# Tuning an antibody Fv against Pseudomonadota PrtN

The surface this antibody covered on the pyocin activator protein PrtN was a short helix and the loops beyond it, where hydrophobic side chains lay among charged ones. All structures and effects here came from computational prediction, and none was confirmed by experiment.

Target: MPRPARPASPAPDTPPSTTVTALLAQHGAAVVPLEAVRESLFAHLSRDVFKRRLLAGDFPLPVLRADDSQKAALGVHIDDLAAFIDARRAEAQKELAQIMR

Starting Fv: VH: EVQLQQSGTVLARPGASVKMSCEASGYTFTQSIIHWLKKRPGQGLEWIGTIMVEFGLTSYNQRFKGKAKLTAVTSTSTAYMELSSLTNEDSAVYYCTRGGLNPETRGNMAYWGQGTTLTVSS VL: DIQMTQTTSSLSASLGDRVTISCRASQDVSNKLTWYQQKPDGTVKLLIYYASKLYSGVPSRFSGSGSGTDYSLTISNLEQEDVANYFCQQRKDGTMTFGGGTKLEIK

Predicted starting complex, target first:
């Protein structure tokens, strides 16, 4: 019988992205309230416009509650917020590369 | 099978209010966004507003702010639209629709109810 | 509001034909453009989203193209069940407006 492999802990193979690290330093929490997301990244949008665009799918940001209470504040998980920022960065890098050909 | 079953035909007088329903089945209601649309004879569709049903988060077309109110009751998998201060211009067929489940398709009308006819007459 | 115009209100074609239905926006909608099929019995199906992406379960004879203000739906190998009203929708900036529709008939 083969020797059982040492169970792999779910250790990170890479460090958290610089985006995740910066967002954690800024917000101090894994779930960022919707108003804090708006103030941080979408301050040019009113609360109504931000909500309208979020619901229309302009921002691929999953919304969640911090716990099961109906009264818990709505927010975005920091990993999802970081993925959104990183996707915008990747698009900008791609456009720059095309211009510099 | 995803289904959106809308409430029946409504006859109303000017100045009244009406509340119509949209009962969902065949999927997990709390994961969905419901869009409400208006269709008048001889005219194109108009978007009224949108509700993220789990959280009651809403967005309205500016033309319908104060006219329409969207709510949802997750325990019965039912979305509601209330129209107030009715006039003959509110006579139309009203549709509820479900958006796609991922963000890319959220703003699309992936499934449609059969429509509710509202007639406002004096 | 972004106006969506489908200048052709009805279109007749033969079985097996390739037809193209056009939709024009009054301003750029950045490919946030969706095509719907409304059958004569009133049922509506989503066909194409984000200008060119085929929705799940839709036959590959349907395709979408275009960008900016000009978009098209193409139906290849026209079949009898394709008799329907086809209309577009935009969702740029979270507002939603619809084209007036193009009725497709088989002659």
């Amino acid at each position: 019988m083969p020797r059982p492999a040492r169970p792999a802990s779910p250790a990170p193979d890479t460090p958290p992205s610089t985006t995740v690290t910066a967002l954690l330093a800024q917000h101090g929490a894994a779930v960022v309230p919707l108003e804090a997301v708006r103030e941080s990244l979408f301050a040019h949008l009113s609360r109504d416009v931000f909500k309208r665009r979020l619901l229309a799918g302009d921002f691929p940001l999953p919304v969640l509650r911090a716990d099961d209470s109906q009264k818990a504040a709505l927010g975005v998980h920091i990993d999802d917020l970081a993925a959104f920022i990183d996707a915008r960065r990747a698009e900008a890098q791609k456009e720059l590369a095309q211009i510099m050909r | 099978e995803v289904q959106l079953q809308q409430s029946g035909t409504v006859l109303a007088r000017p100045g009244a209010s009406v509340k119509m329903s949209c009962e969902a089945s065949g999927y997990t209601f709390t994961q969905s966004i419901i869009h409400w649309l208006k269709k008048r004879p001889g005219q194109g569709l108009e978007w009224i507003g949108t509700i993220m049903v789990e959280f009651g988060l809403t967005s309205y077309n500016q033309r319908f702010k104060g006219k329409a109110k969207l709510t949802a009751v997750t325990s019965t998998s039912t979305a509601y639209m209330e129209l107030s201060s009715l006039t003959n211009e509110d006579s139309a067929v009203y549709y509820c629709t479900r958006g796609g489940l991922n963000p890319e398709t959220r703003g699309n009308m992936a499934y449609w109810g059969q429509g509710t006819t509202l007639t406002v007459s004096s | 509001d972004i106006q969506m115009t489908q200048t052709t209100s009805s279109l007749s074609a033969s079985l097996g034909d390739r037809v193209t239905i056009s939709c024009r926006a009054s301003q750029d909608v950045s490919n946030k453009l969706t095509w719907y099929q409304q059958k004569p019995d009133g049922t509506v199906k989503l066909l194409i989203y984000y200008a060119s992406k085929l929705y799940s379960g839709v036959p590959s004879r349907f395709s979408g193209s275009g960008s900016g203000t000009d978009y098209s739906l193409t139906i290849s190998n026209l079949e009898q069940e394709d008799v329907a009203n086809y209309f577009c929708q935009q969702r740029k900036d979270g507002t939603m407006t619809f084209g007036g529709g193009t009725k497709l008939e088989i002659k």

Numbering runs sequentially along each chain, with no antibody scheme. Antibody residues are marked heavy or light. Each variant was compared with the reference, meaning the best design up to that point.

## Heavy threonine 50 to isoleucine and phenylalanine 55 to histidine

In CDR-H2, heavy Thr50 grazed target Leu55, while heavy Phe55 lay against target Val63, Leu64, Arg65 and Leu74. The modelled interaction got weaker, and no reliable pose emerged. Polar histidine may have suited that largely hydrophobic patch poorly, though the isoleucine could share the blame.

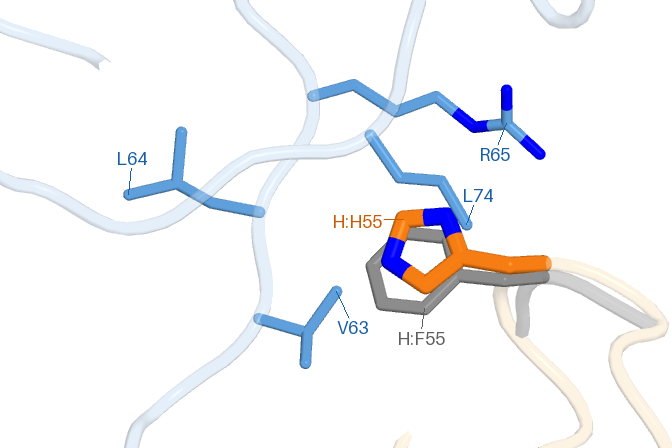
Heavy phenylalanine 55 to histidine, overlaid on the reference pose near target Val63, Leu64, Arg65 and Leu74, with the old side chain gray, the new one orange and target residues blue. The close-ups each come from a single predicted structure, whose polar contacts are dashed; the text follows the consensus of the predictions, so the two can differ.

## Heavy glycine 107 to threonine and light aspartate 93 to glutamine

Heavy Gly107 in CDR-H3 made a backbone-to-backbone hydrogen bond with target Ala56, and light Asp93 in CDR-L3 had a backbone hydrogen bond to target Arg52. The pair was predicted to destabilize the complex, leaving the pose uncertain. A branched threonine might have crowded the close backbone approach.

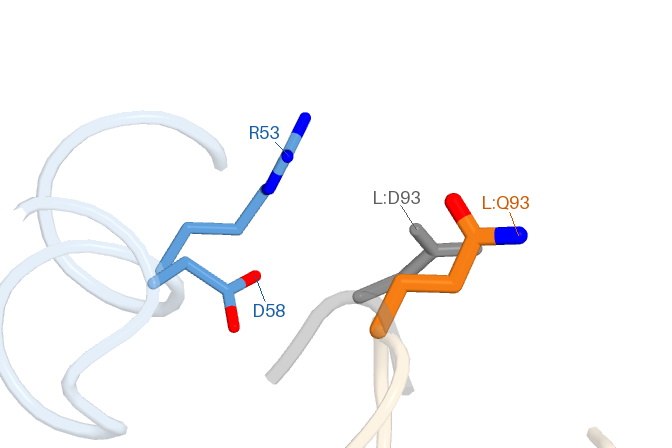
Light aspartate 93 to glutamine, overlaid on the reference pose near target Arg53 and Asp58.

## Heavy glutamate 54 to valine and phenylalanine 55 to asparagine

Heavy Glu54 only brushed target Arg65 and Gln70, next to the patch under heavy Phe55. This variant weakened the modelled interaction and could not be placed with confidence. Losing the ring's nonpolar surface was a plausible cause, but was not tested alone.

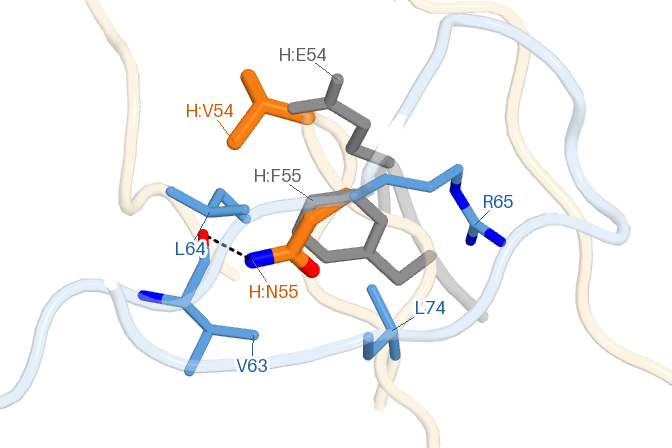
Heavy glutamate 54 to valine and phenylalanine 55 to asparagine, with target Val63, Leu64, Arg65 and Leu74.

## Heavy isoleucine 33 to valine and light lysine 92 to glycine

Heavy Ile33 in CDR-H1 rested on target Leu55, and light Lys92 had no lasting target contact. The modelled interaction got stronger, so this became the reference. The smaller valine only skimmed target Leu55 and the glycine made no steady contact, leaving the gain unexplained.

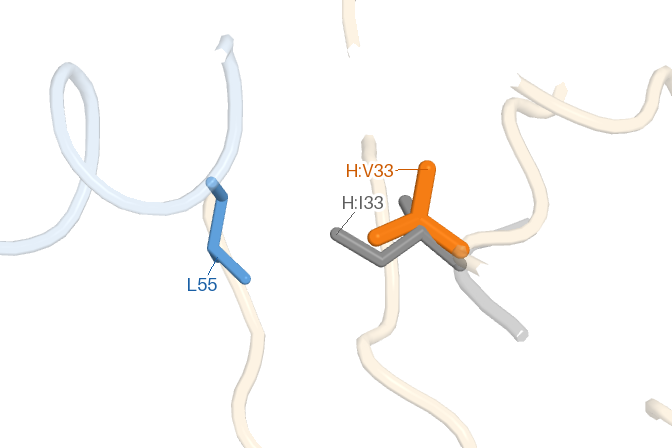
Heavy isoleucine 33 to valine beside target Leu55.

## Heavy arginine 106 to histidine and glycine 107 to arginine

Heavy Arg106 hydrogen-bonded to the backbone of target Leu54 and lay over Leu55 and Gly57, while heavy Gly107 bonded to target Ala56. A large destabilization was predicted, with no dependable pose. Histidine may have lacked the reach, or the new arginine may have lacked room.

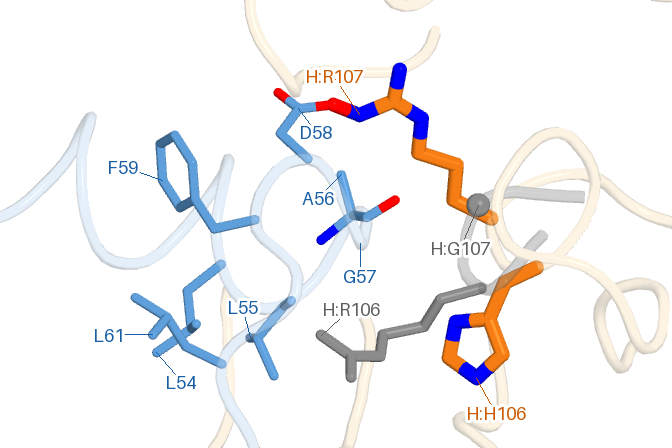
Heavy arginine 106 to histidine and glycine 107 to arginine, with target Leu54, Leu55, Ala56 and Gly57.

## Heavy glycine 107 to aspartate

This mutation isolated the glycine bonded to target Ala56. The modelled interaction became much weaker and the pose was unresolved. Together with the threonine and arginine variants, this suggested that the position needed glycine's small size or backbone flexibility.

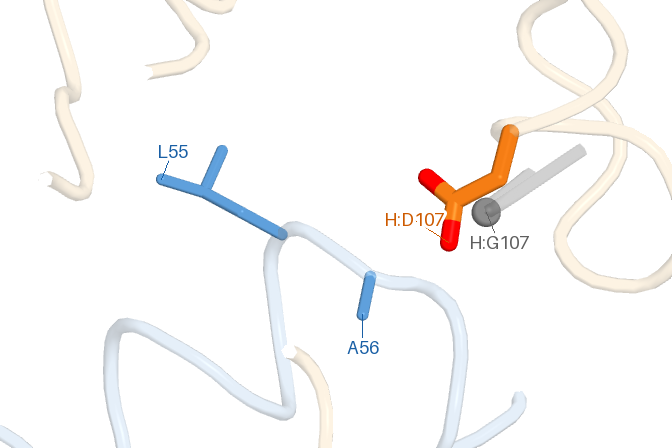
Heavy glycine 107 to aspartate near target Leu55 and Ala56.

## Heavy methionine 109 to phenylalanine and light arginine 91 to lysine

Heavy Met109 had no steady target contact. Light Arg91 formed a salt bridge with target Asp58 and a hydrogen bond to the Ala56 backbone. The mutations were predicted to destabilize the complex, and no trustworthy pose resulted. Lysine kept the charge but perhaps could not serve both partners, or phenylalanine may have disturbed CDR-H3.

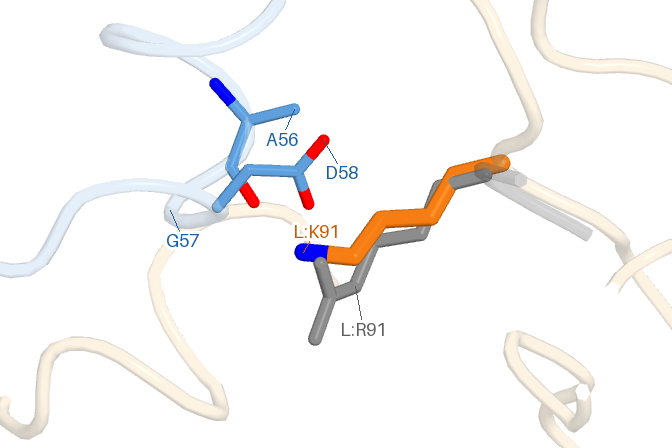
Light arginine 91 to lysine, overlaid on the reference pose near target Ala56, Gly57 and Asp58.

## Heavy leucine 57 to arginine

Heavy Leu57 in CDR-H2 nestled against target Lys51, Leu55 and Leu74. Arginine made the modelled interaction far weaker, with no convincing pose. It probably fitted badly among the leucines and brought positive charge close to the lysine.

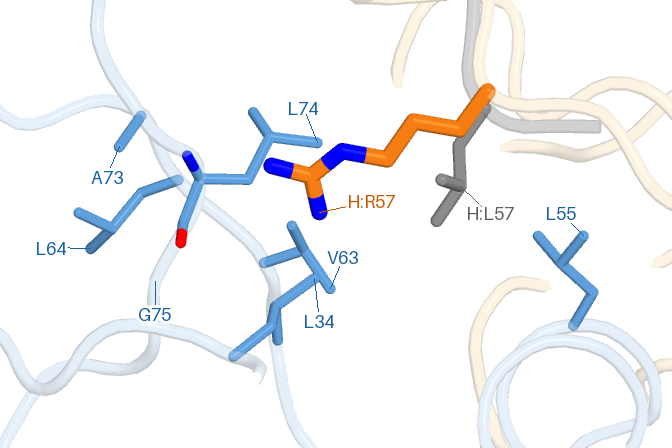
Heavy leucine 57 to arginine, overlaid on the reference pose near target Leu34, Leu55 and Leu74.

## Heavy threonine 58 to glutamate and light glycine 94 to histidine

Heavy Thr58 had a backbone hydrogen bond to target Lys51, and light Gly94 lightly touched target Arg52, Arg53 and Ala56. The complex was predicted to be strongly destabilized, and its arrangement was unclear. A bulky ring might have fitted poorly beside the arginines, but the two effects could not be separated.

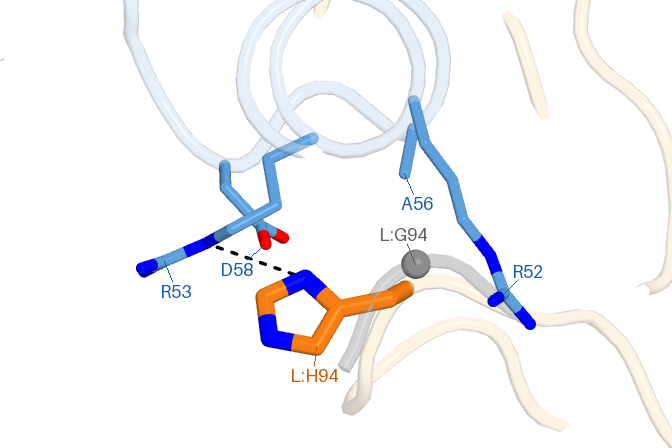
Light glycine 94 to histidine, with target Arg52, Arg53, Ala56 and Asp58.

## Heavy arginine 106 to tyrosine and light arginine 91 to aspartate

These arginines held the helix end, heavy Arg106 at target Leu54 to Gly57 and light Arg91 at target Ala56 and Asp58. Replacing both greatly weakened the modelled interaction and gave no reliable pose. The new aspartate likely turned attraction to target Asp58 into repulsion, with tyrosine's share unknown.

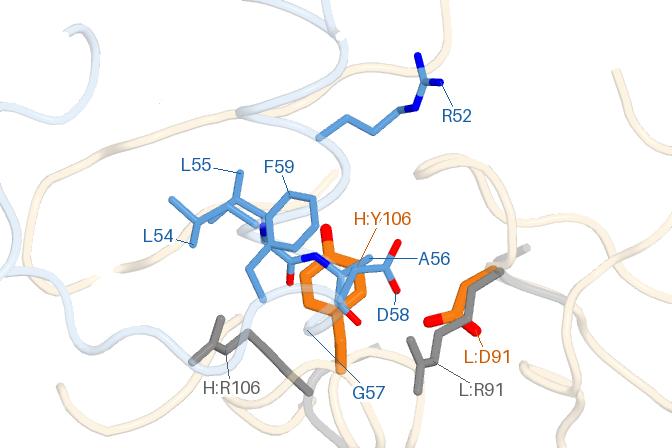
Heavy arginine 106 to tyrosine and light arginine 91 to aspartate, overlaid on the reference pose near target Leu55, Ala56 and Asp58.

## Heavy phenylalanine 29 to serine

Heavy Phe29 in CDR-H1 made no steady contact with the target. The mutation was predicted to stabilize the complex greatly and was carried into the reference. Serine stayed off the target too, but heavy Gln31 now met target Pro62 and hydrogen-bonded to the Val63 backbone, while heavy Phe55 lost a backbone hydrogen bond to target Arg65. Residue 29 usually anchors this loop, so removing the ring may have let it shift toward the target.

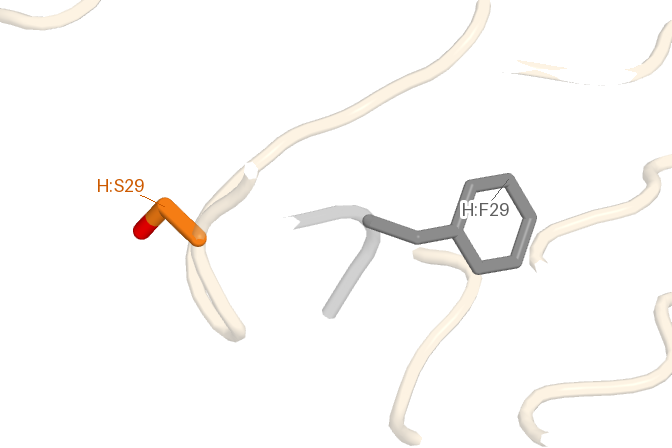
Heavy phenylalanine 29 to serine, with the old binder overlaid on the new pose and no target residue near enough to draw.

## Heavy glutamine 31 to valine and serine 59 to alanine

Heavy Gln31 touched target Pro62 and Val63 and bonded to the latter's backbone, while heavy Ser59 sat against target Arg52. The modelled interaction got much weaker. Alanine kept its contact, but valine no longer held the target, making it the likelier culprit. Hydrogen bonds from heavy Arg106 and light Arg91 also disappeared, and new CDR-H2 contacts evidently did not compensate.

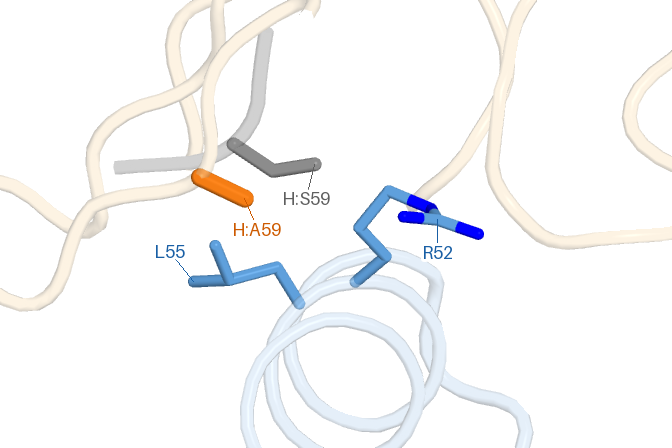
Heavy serine 59 to alanine beside target Arg52 and Leu55.

## Heavy leucine 57 to glycine

In this reference, heavy Leu57 lay against target Lys51 and Leu55. Removing its side chain was predicted to destabilize the complex severely, and the pose became uncertain. Since glycine added neither bulk nor charge, leucine's nonpolar packing itself appeared to matter.

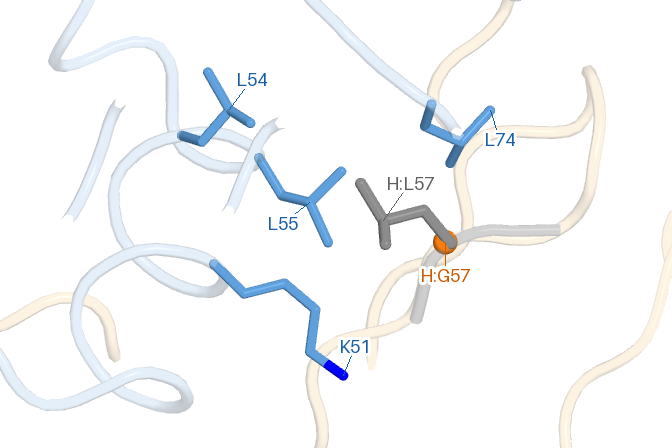
Heavy leucine 57 to glycine, overlaid on the reference pose near target Lys51, Leu55 and Leu74.

## Heavy serine 59 to aspartate and arginine 106 to glutamate

Heavy Ser59 contacted target Arg52, and heavy Arg106 covered target Leu54, Leu55 and Gly57. The modelled interaction weakened sharply. Aspartate did form a salt bridge with target Arg52, but glutamate made no lasting contact. Heavy Gly107 lost its hydrogen bond to target Ala56, light Asp93 its bond to target Arg52, and light Arg91 its salt bridge to target Asp58. These losses apparently outweighed the new charge pair.

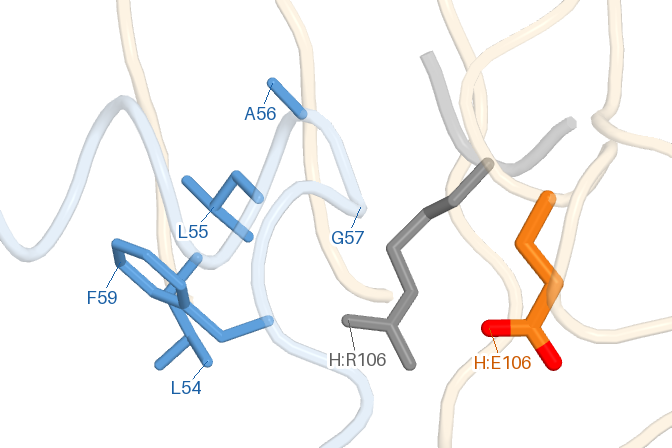
Heavy arginine 106 to glutamate, with target Leu54, Leu55, Ala56 and Gly57.

## Heavy methionine 52 to phenylalanine and phenylalanine 55 to tryptophan

Heavy Met52 touched target Leu55 and Val63, beside heavy Phe55 on target Val63, Leu64, Arg65 and Leu74. The prediction was a much less stable complex without a clear pose. Both replacements were hydrophobic, so their size or shape may have been the problem.

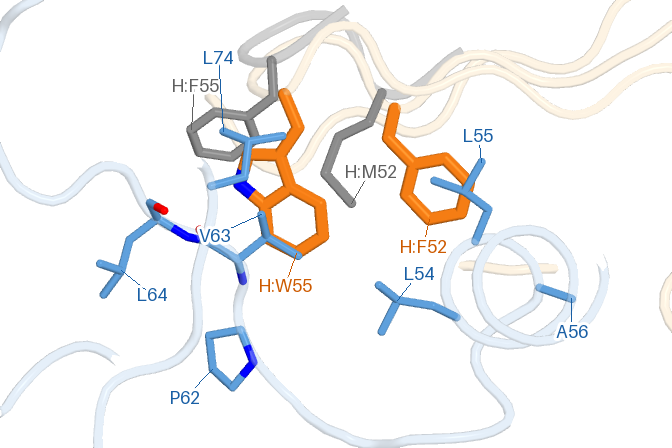
Heavy methionine 52 to phenylalanine and phenylalanine 55 to tryptophan, overlaid on the reference pose near target Leu55, Val63, Leu64 and Leu74.

## Heavy leucine 57 to lysine

This mutation replaced the leucine resting on target Lys51 and Leu55. The modelled interaction was far weaker, and the binder could not be placed reliably. Like arginine and glycine, lysine probably failed to supply a compact nonpolar contact.

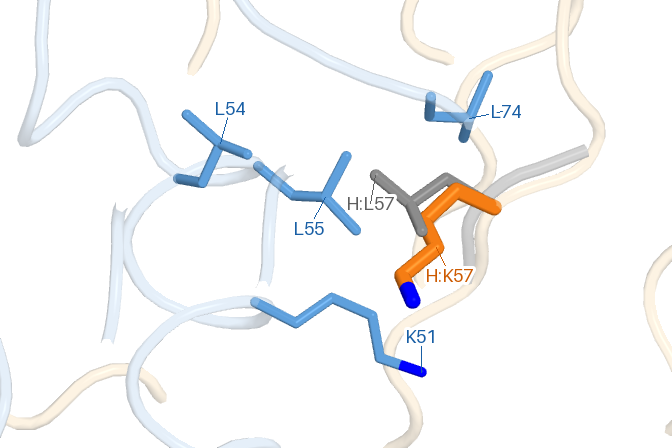
Heavy leucine 57 to lysine, overlaid on the reference pose near target Lys51, Leu55 and Leu74.

## Heavy glutamate 104 to proline and light glycine 94 to aspartate

Heavy Glu104 had no steady target contact, and light Gly94 grazed target Arg52 and Ala56. The pair was predicted to stabilize the complex and became the reference. Aspartate packed against target Val49 and Arg53 and formed a salt bridge with the latter, despite the like-charged Asp58 nearby. Heavy Val33 and Thr50 settled onto target Leu55, and heavy Leu57 reached target Leu34, although heavy Arg106 and light Arg91 lost their hydrogen bonds to the target backbone. The salt bridge plausibly helped, but proline, still off the target, may also have stiffened CDR-H3.

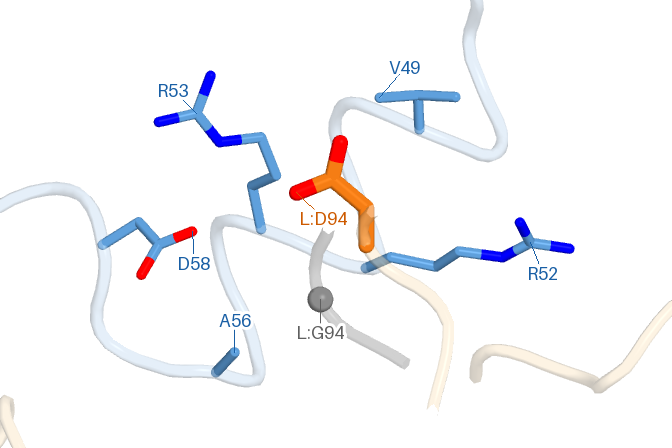
Light glycine 94 to aspartate, with target Val49, Arg52, Arg53 and Asp58.

## Heavy serine 59 to tyrosine

Heavy Ser59 sat against target Arg52. Tyrosine made the modelled interaction much weaker, leaving no credible pose. The ring was probably too large for a spot where alanine and aspartate had at least kept contact.

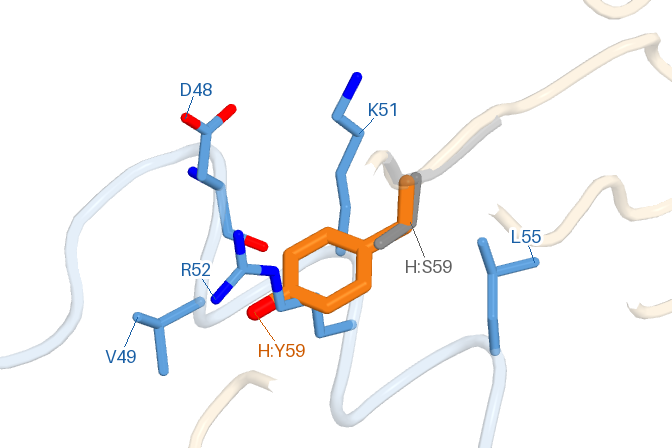
Heavy serine 59 to tyrosine, overlaid on the reference pose near target Asp48, Lys51, Arg52 and Leu55.

## The final design and what the predictions favored

The best design carried heavy phenylalanine 29 to serine, isoleucine 33 to valine and glutamate 104 to proline, plus light lysine 92 to glycine and glycine 94 to aspartate. Its interface was confidently modelled, and its predicted interaction was far stronger than at the start.

Final Fv: VH: EVQLQQSGTVLARPGASVKMSCEASGYTSTQSVIHWLKKRPGQGLEWIGTIMVEFGLTSYNQRFKGKAKLTAVTSTSTAYMELSSLTNEDSAVYYCTRGGLNPPTRGNMAYWGQGTTLTVSS VL: DIQMTQTTSSLSASLGDRVTISCRASQDVSNKLTWYQQKPDGTVKLLIYYASKLYSGVPSRFSGSGSGTDYSLTISNLEQEDVANYFCQQRGDDTMTFGGGTKLEIK

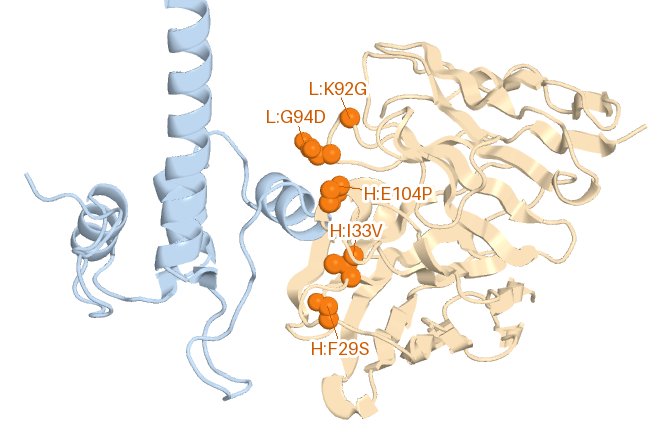
The whole final complex, with the target pale blue, the binder pale orange and side chains that differ from the start as orange spheres.

The predictions favored moderately sized hydrophobic side chains over target Leu55, Val63 and Leu74. Heavy Leu57 had the clearest support, while heavy Met52 and Phe55 were only changed in paired mutations. At the helix end, the models favored glycine at heavy 107 against target Ala56 and, less directly, arginines at heavy 106 and light 91, the latter pairing with target Asp58.

Around the edges, they favored serine at heavy 29, with heavy Gln31 bonding to the target Val63 backbone. They also favored a small residue at heavy 59 and, tentatively, aspartate at light 94 facing target Arg53. The things to avoid were positive charge or a missing side chain at heavy 57, added bulk at heavy 59 or 107, and probably acidic replacements for either arginine.